Designing a minibinder against a lotus U-box protein

The target is U-box domain-containing protein 25-like from the sacred lotus, Nelumbo nucifera, and the sequence used here may be just one domain of it.

Target sequence: MAADAGVAALPARLSALHLLERSLVPNPLADGSRDPIYPSSVMSVVVGFLKDPAGTKPATKVLLALCLVQCKRNVAVEAGAVAEVVETVAELEGSAADQALAALELLCTILEGATELRAHAFAVPMLLEMVTKMAGRGKEHGISVMVVIFGGGGSARGG

The starting binder, 63 residues long: MSEEEERRREERIRELLIKFLKKGIEEVKERIASLKDPEEDKKDRKRAERILKRLEEELKKLQ

Folding the sequences together gives this model.
Amino acid sequence: MAADAGVAALPARLSALHLLERSLVPNPLADGSRDPIYPSSVMSVVVGFLKDPAGTKPATKVLLALCLVQCKRNVAVEAGAVAEVVETVAELEGSAADQALAALELLCTILEGATELRAHAFAVPMLLEMVTKMAGRGKEHGISVMVVIFGGGGSARGG
Amino acid sequence: MSEEEERRREERIRELLIKFLKKGIEEVKERIASLKDPEEDKKDRKRAERILKRLEEELKKLQ
């Protein structure tokens, strides 16, 4: 992938995102991977596409695939993934919404991620709106996130 | 595996959701009360009031 994440034109960045989707989603990395193909600038591109309708669905899939790798969760939190997923999930349906909530659950395994989610002005209310409309795995992911935030994980201040 | 066990799991999920909805409604109300500047907070207030209405509707459906 040759695209420059910070300045590349939208079509080149979107093409890079689709290549990531095709390579990572079917073949997730093993935990602890140090593959140089996935520097922090890649994560920034992925997170940036969450709010862009042209790339939201593939970005969600790639984000989830990257978050299966524990060290990439920290990178994703630092890139702002928590806030972006929360802001995007209300616009997603079906498997994309399920995948977004699964990614959020993984991001909440990082202390800073859970802290940021709790501090987000509307994260919990927005997640509740989505979870009440969902069934199956996505609903369970969302409930798990809320259990972590409200006291299941034990790290929430004031909990 | 029994249908009764699955029904009990679904009822526990429903109970948790009701609990979280009540907490979320309280948090949104507190957020609205904390918004003091009509001009700077106008978008946040409108968003919060929309969300509050939606959460109250969802809670009513589950009760």

The site is a mostly helical surface running from target A121 to F150. It offers nonpolar side chains, including F122, P125, L128, I143, M146, V147 and F150, alongside the polar E129, T132, K133, K139 and E140. The binder lays two helices against it. All structures and binding effects here are computational predictions, with no experimental measurements behind them.

Each design adds substitutions to the best one so far, the current lead, and is compared with it. Substitutions always refer to binder residues.

What does L55->A/E58->Y do to the starting binder? It is predicted to diminish binding sharply. In the second helix, L55 rests on target P125, L128 and E129, while E58 hydrogen-bonds to target T132. Alanine removes most of a nonpolar side chain and tyrosine adds a bulky ring. No reliable bound arrangement emerges, and either change could be responsible.

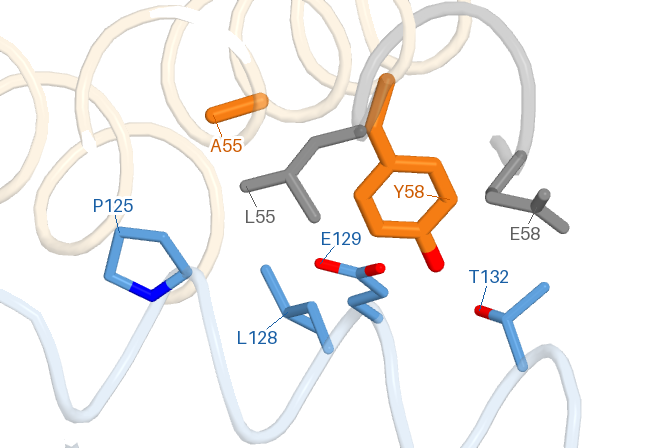
L55->A/E58->Y near target P125, L128, E129 and T132, with old side chains in gray, new ones in orange and target residues in blue. Each close-up shows one of several predicted models, with close polar atoms joined by dashes; a bond that most other predictions lack is treated as absent in the text.

How does L21->N/A48->V fare? It is far inferior by the score. L21, in the first helix, lies against target L128 and T132, and A48, in the second, meets target F122. Asparagine brings a polar group to a greasy contact, and valine needs more room than alanine. Both are plausible costs, but the model cannot place this binder with confidence.

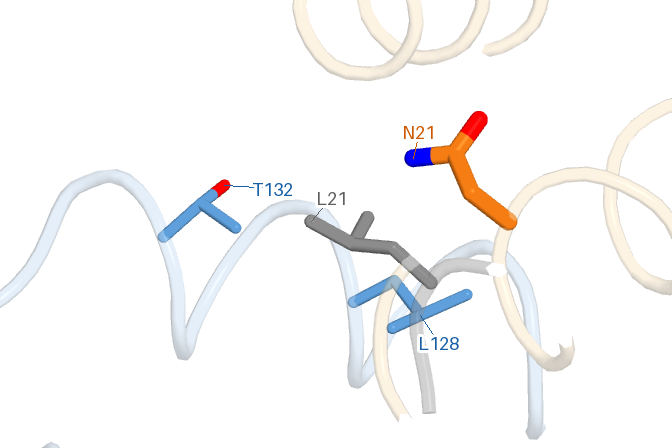
L21->N beside target L128 and T132.

What about L21->F/E27->F? Predicted affinity decreases. In the first helix, L21 fits against target L128 and T132, whereas E27 only grazes target V124 and F150. Aromatic rings can bury more surface, but only where there is room. The binding geometry becomes uncertain, so neither ring can be singled out.

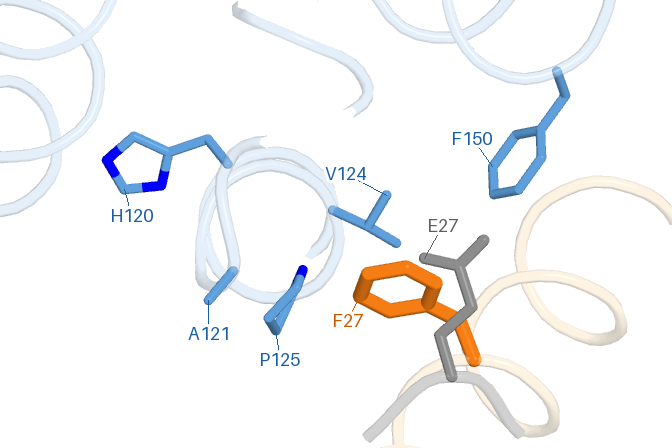
E27->F near target A121, V124, P125 and F150.

What happens with E58->R alone? It is predicted to boost binding, and this design becomes the current lead. Arginine gives up the hydrogen bond to target T132 but lies along both T132 and K133. Removing a negative charge near target E129 may help, although R58 now sits close to the positive K133. The salt bridges from binder R47 to target E87 and binder R50 to target E129 disappear, as does the close approach of binder R54 to K133. The contacts thus give only a partial explanation.

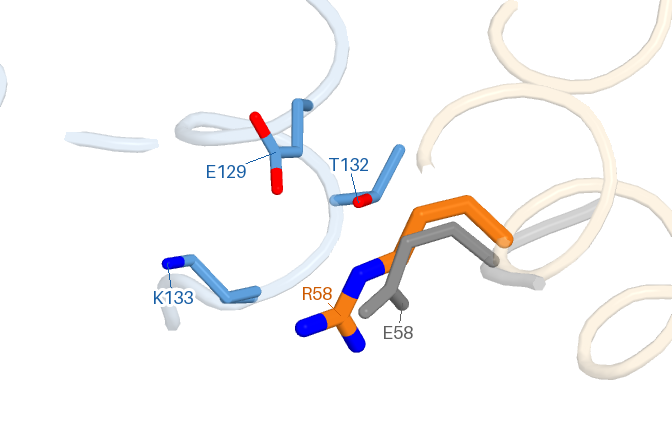
E58->R among target E129, T132 and K133.

How does the current lead take R9->K/F20->I? The predicted effect is strongly negative. In the first helix, R9 touches target E140, and F20 spreads across target L128, M146, V147 and F150. Lysine keeps the charge, but isoleucine lacks the broad ring that spans this nonpolar patch. That makes F20->I the likelier cause, though the changes are not separated and no dependable complex is obtained.

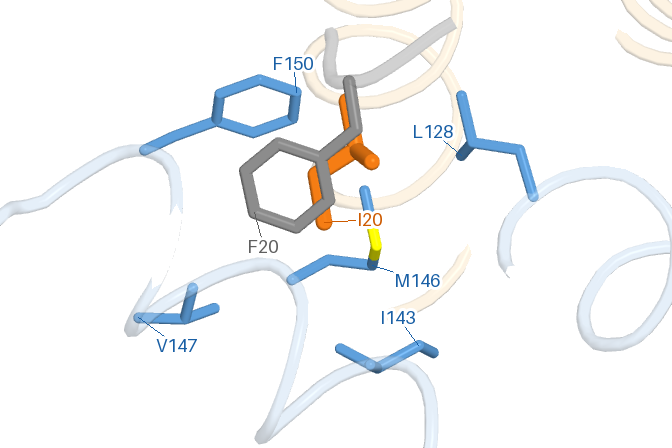
F20->I facing target L128, I143, M146, V147 and F150.

And I13->Q/R47->K? This design is superior by the score, and both substitutions are carried forward. Glutamine in the first helix still touches target I143, and lysine in the second still touches target F122, as the methylene groups of long polar side chains can. Binder R58 loses its contact with target T132. Nothing in these contacts explains the gain or shows which substitution supplies it.

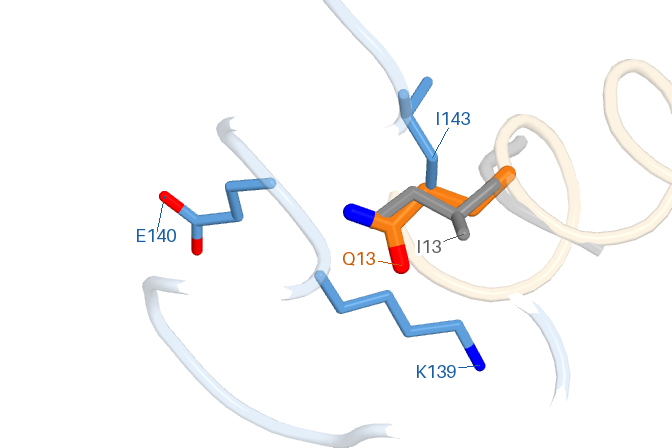
I13->Q near target K139, E140 and I143.

What follows from F20->I/R58->N? Predicted affinity decreases steeply. I20 reaches target L128, M146 and F150 but misses V147, which F20 covers. N58 hydrogen-bonds to target T132 in place of arginine's contacts with E129 and K133. Binder K47 and I51 also leave target F122, suggesting that the binder has shifted. Both designs with I20 do badly, which hints that the ring matters.

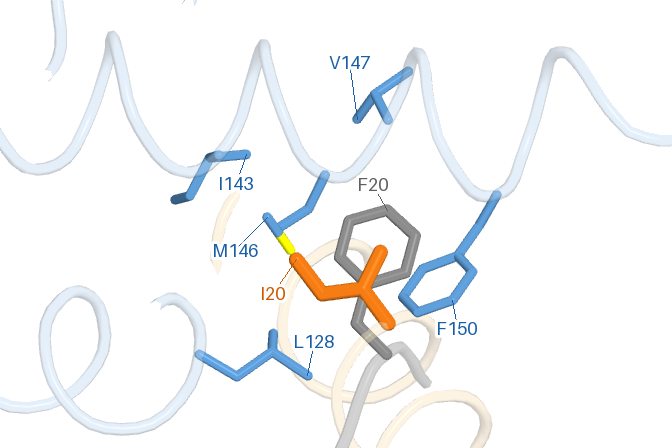
F20->I against target L128, M146, V147 and F150.

Where does R9->K/K23->F leave the binder? The pair is computed to be unfavorable. K9 retains the salt bridge to target E140, and F23, also in the first helix, touches target F150 just as lysine does. Two neighboring rings might seem a good match, but the contacts show no new partner and no clear reason for the decline.

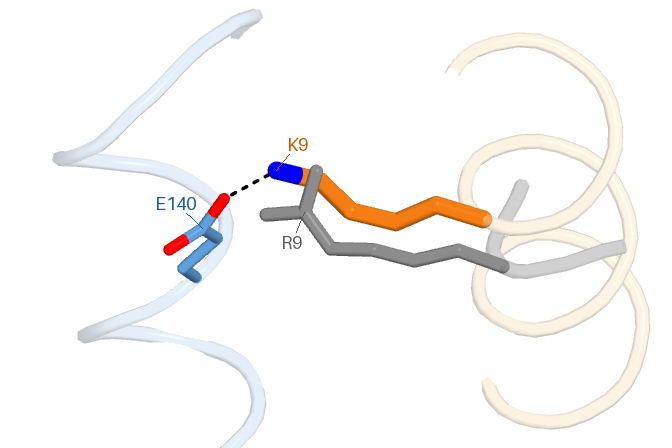
R9->K next to target E140.

What is the effect of R9->N/R58->Y? The design is much inferior by the score. Asparagine cannot replace the salt bridge from R9 to target E140, and tyrosine puts a stiff ring where flexible arginine follows target E129 and K133. With no trustworthy bound structure, these remain possible explanations.

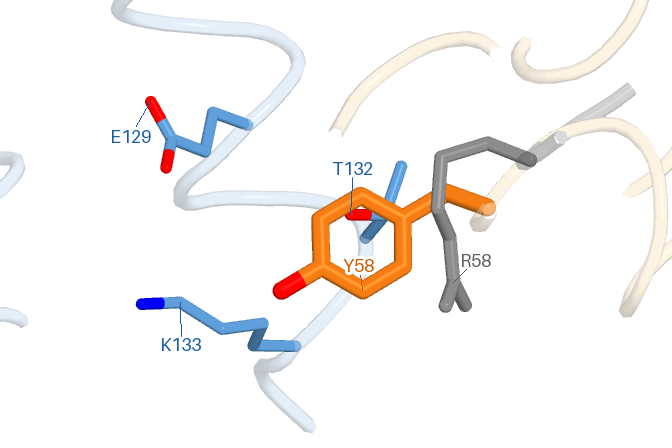
R58->Y near target E129, T132 and K133.

How much does V28->T matter? It is predicted to diminish binding greatly. V28, in the first helix, sits on target P125, and threonine makes no lasting contact with the target. The two side chains have nearly the same shape, but threonine has a hydroxyl in place of a methyl. This spot therefore seems to need a nonpolar group, and new contacts elsewhere with target L128 and V131 do not compensate.

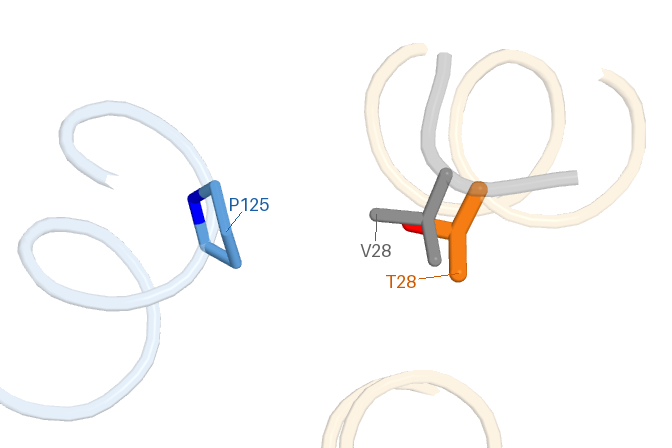
V28->T beside target P125.

What comes of G24->Y? It is computed to be highly unfavorable. G24, in the first helix, only brushes target L128 and F150, which could suggest a gap to fill. Yet with tyrosine the model finds no convincing way to dock the binder. The absence of a side chain probably lets the helix lie close to the target.

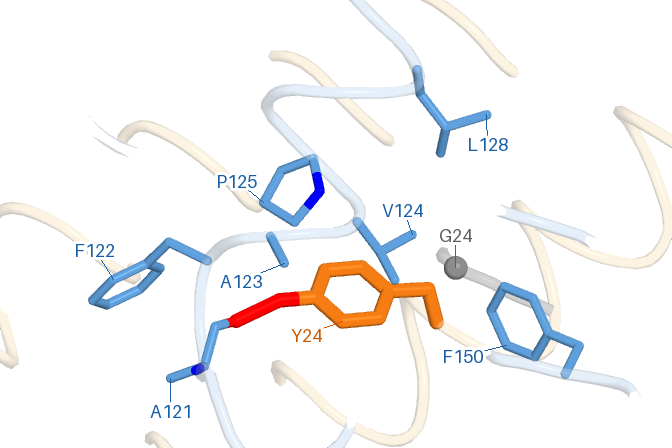
G24->Y surrounded by target F122, P125, L128 and F150.

How does L55->V compare? Predicted affinity decreases by a wide margin, and the binder's placement becomes unreliable. In the current lead, L55 contacts target P125 and E129. Valine is also nonpolar, but it is shorter and branches next to the backbone, which suits a helix less well. Together with the earlier design carrying A55, this suggests that leucine's reach matters.

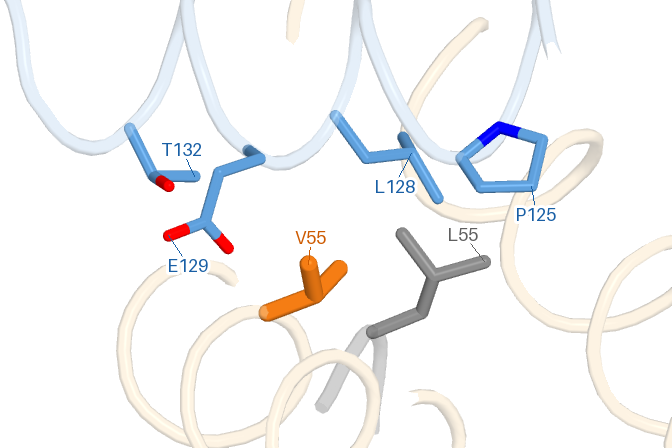
L55->V near target P125, L128, E129 and T132.

What does A48->V/R58->S bring? The predicted effect is large and negative. S58 touches target T132 instead of E129 and K133. V48 fails to keep alanine's contact with target F122, and its neighbors K47 and I51 lose that ring too. Valine may push the second helix away, although it is never tested alone.

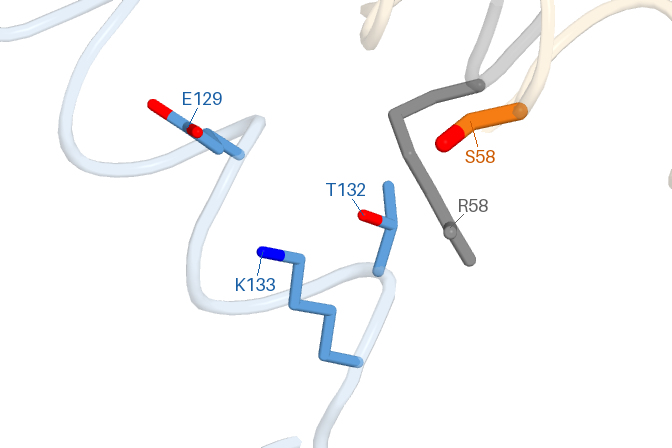
R58->S near target E129, T132 and K133.

And K23->I/R58->T? Predicted affinity is essentially unchanged, so the current lead stays. I23 keeps the contact with target F150, while T58 trades target E129 and K133 for T132. Binder L62 gains a contact with T132 as binder L21 loses one. A positive charge at position 58 is apparently not essential.

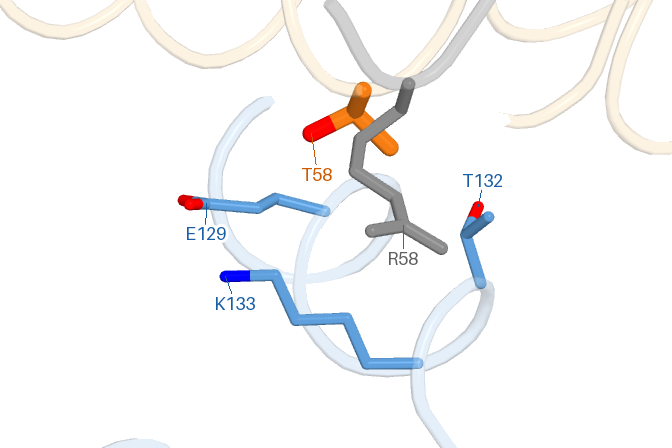
R58->T beside target E129, T132 and K133.

How does R9->F/R58->K turn out? It is computed to be very unfavorable. F9 touches target E140 but cannot form a salt bridge. K58 contacts target E129 and hydrogen-bonds to T132, while binder K47 slips off target F122 and binder L55 off E129. The missing charge at position 9 is a reasonable suspect, but the paired change leaves this open.

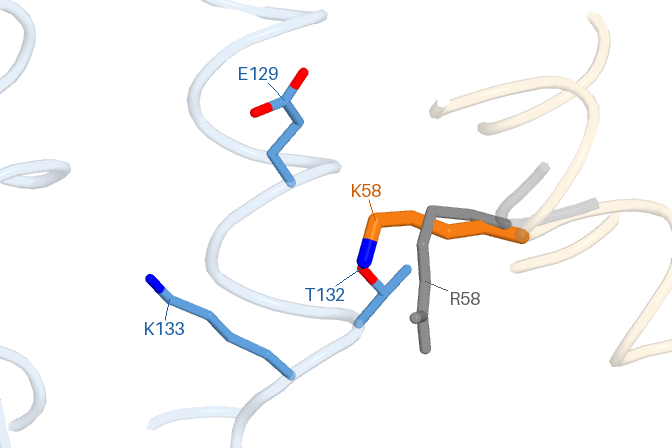
R58->K among target E129, T132 and K133.

What about R9->K/R54->K? Predicted affinity increases, and this design takes over as the current lead. K9 preserves the salt bridge to target E140, and K54, in the second helix, stays against target E129. Binder R58 gains a salt bridge to E129 and a contact with target T132, which binder L17 and L21 no longer touch. The shorter K54 may leave R58 better access to the glutamate, though neither substitution is isolated. K9 is evidently acceptable here, which shifts suspicion toward its earlier partners, I20 and F23.

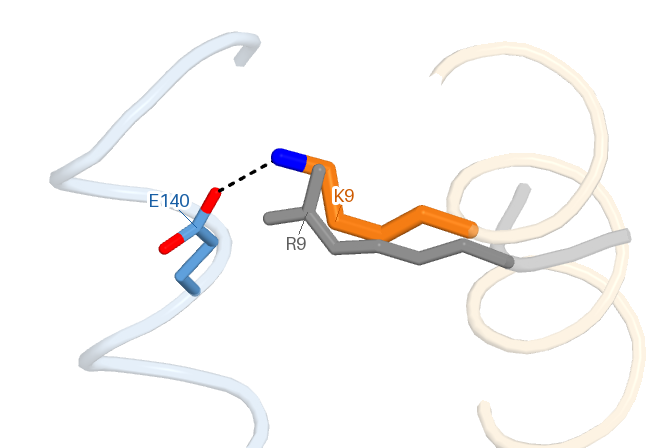
R9->K facing target E140.

What does K23->I do by itself? The predicted effect is neutral, and it is not kept. Isoleucine rests on target F150 much as the hydrocarbon stem of lysine does. This contact seems to gain nothing from a more hydrophobic side chain.

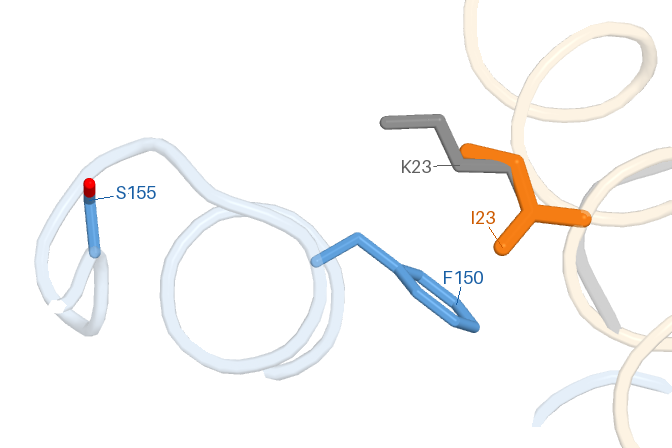
K23->I near target F150 and S155.

How does S2->P/R31->L fare? It is inferior by the score. Position 2 lies in a loop and stays off the target with either residue. L31, in the first helix, keeps arginine's contact with target F122 and adds A121. Binder R58 loses its salt bridge to target E129, while binder R50 gains one. The added contact brings no net benefit, and the cause of the decline is unclear.

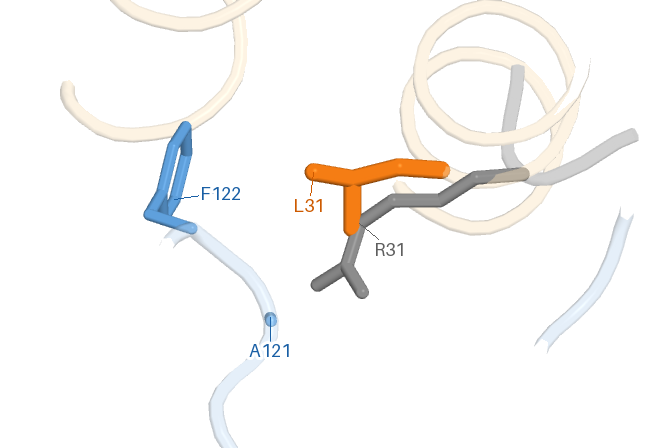
R31->L beside target A121 and F122.

The best design overall carries R9->K/I13->Q/R47->K/R54->K/E58->R. It is far superior to the starting binder by the score, and its interface is predicted with confidence.

Final sequence: MSEEEERRKEERQRELLIKFLKKGIEEVKERIASLKDPEEDKKDRKKAERILKKLEERLKKLQ

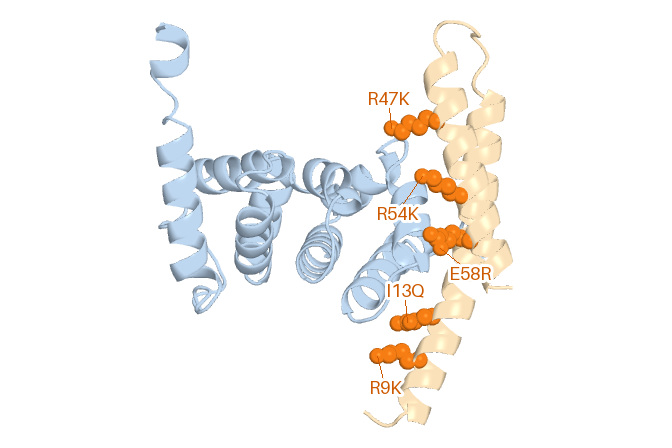
The whole final complex, with the target in pale blue, the binder in pale orange and the side chains that differ from the start as orange spheres.

The predictions favor a binder with a closely fitted nonpolar center. Binder F20 spreads its ring over target L128, M146, V147 and F150, with L17 on target I143 and L21 on L128. Binder V28, I51 and L55 cover target P125, and R31, K47, A48 and I51 gather around target F122. Single substitutions give the clearest evidence for keeping glycine at 24, a nonpolar valine at 28 and the longer leucine at 55. Paired substitutions also point toward phenylalanine at 20, leucine at 21 and a small alanine at 48.

Around this center, the predictions favor long, flexible polar side chains: a positive one at binder position 9 for target E140, glutamine at 13 against target I143, and K54 and R58 beside target E129. Arginine outperforms glutamate at 58, though threonine appears tolerated, and position 23 accepts lysine or isoleucine against target F150. What the predictions discourage is making the central contacts shorter or more polar, crowding the small residues, and adding aromatic rings, since every design that introduces one is computed to bind more weakly.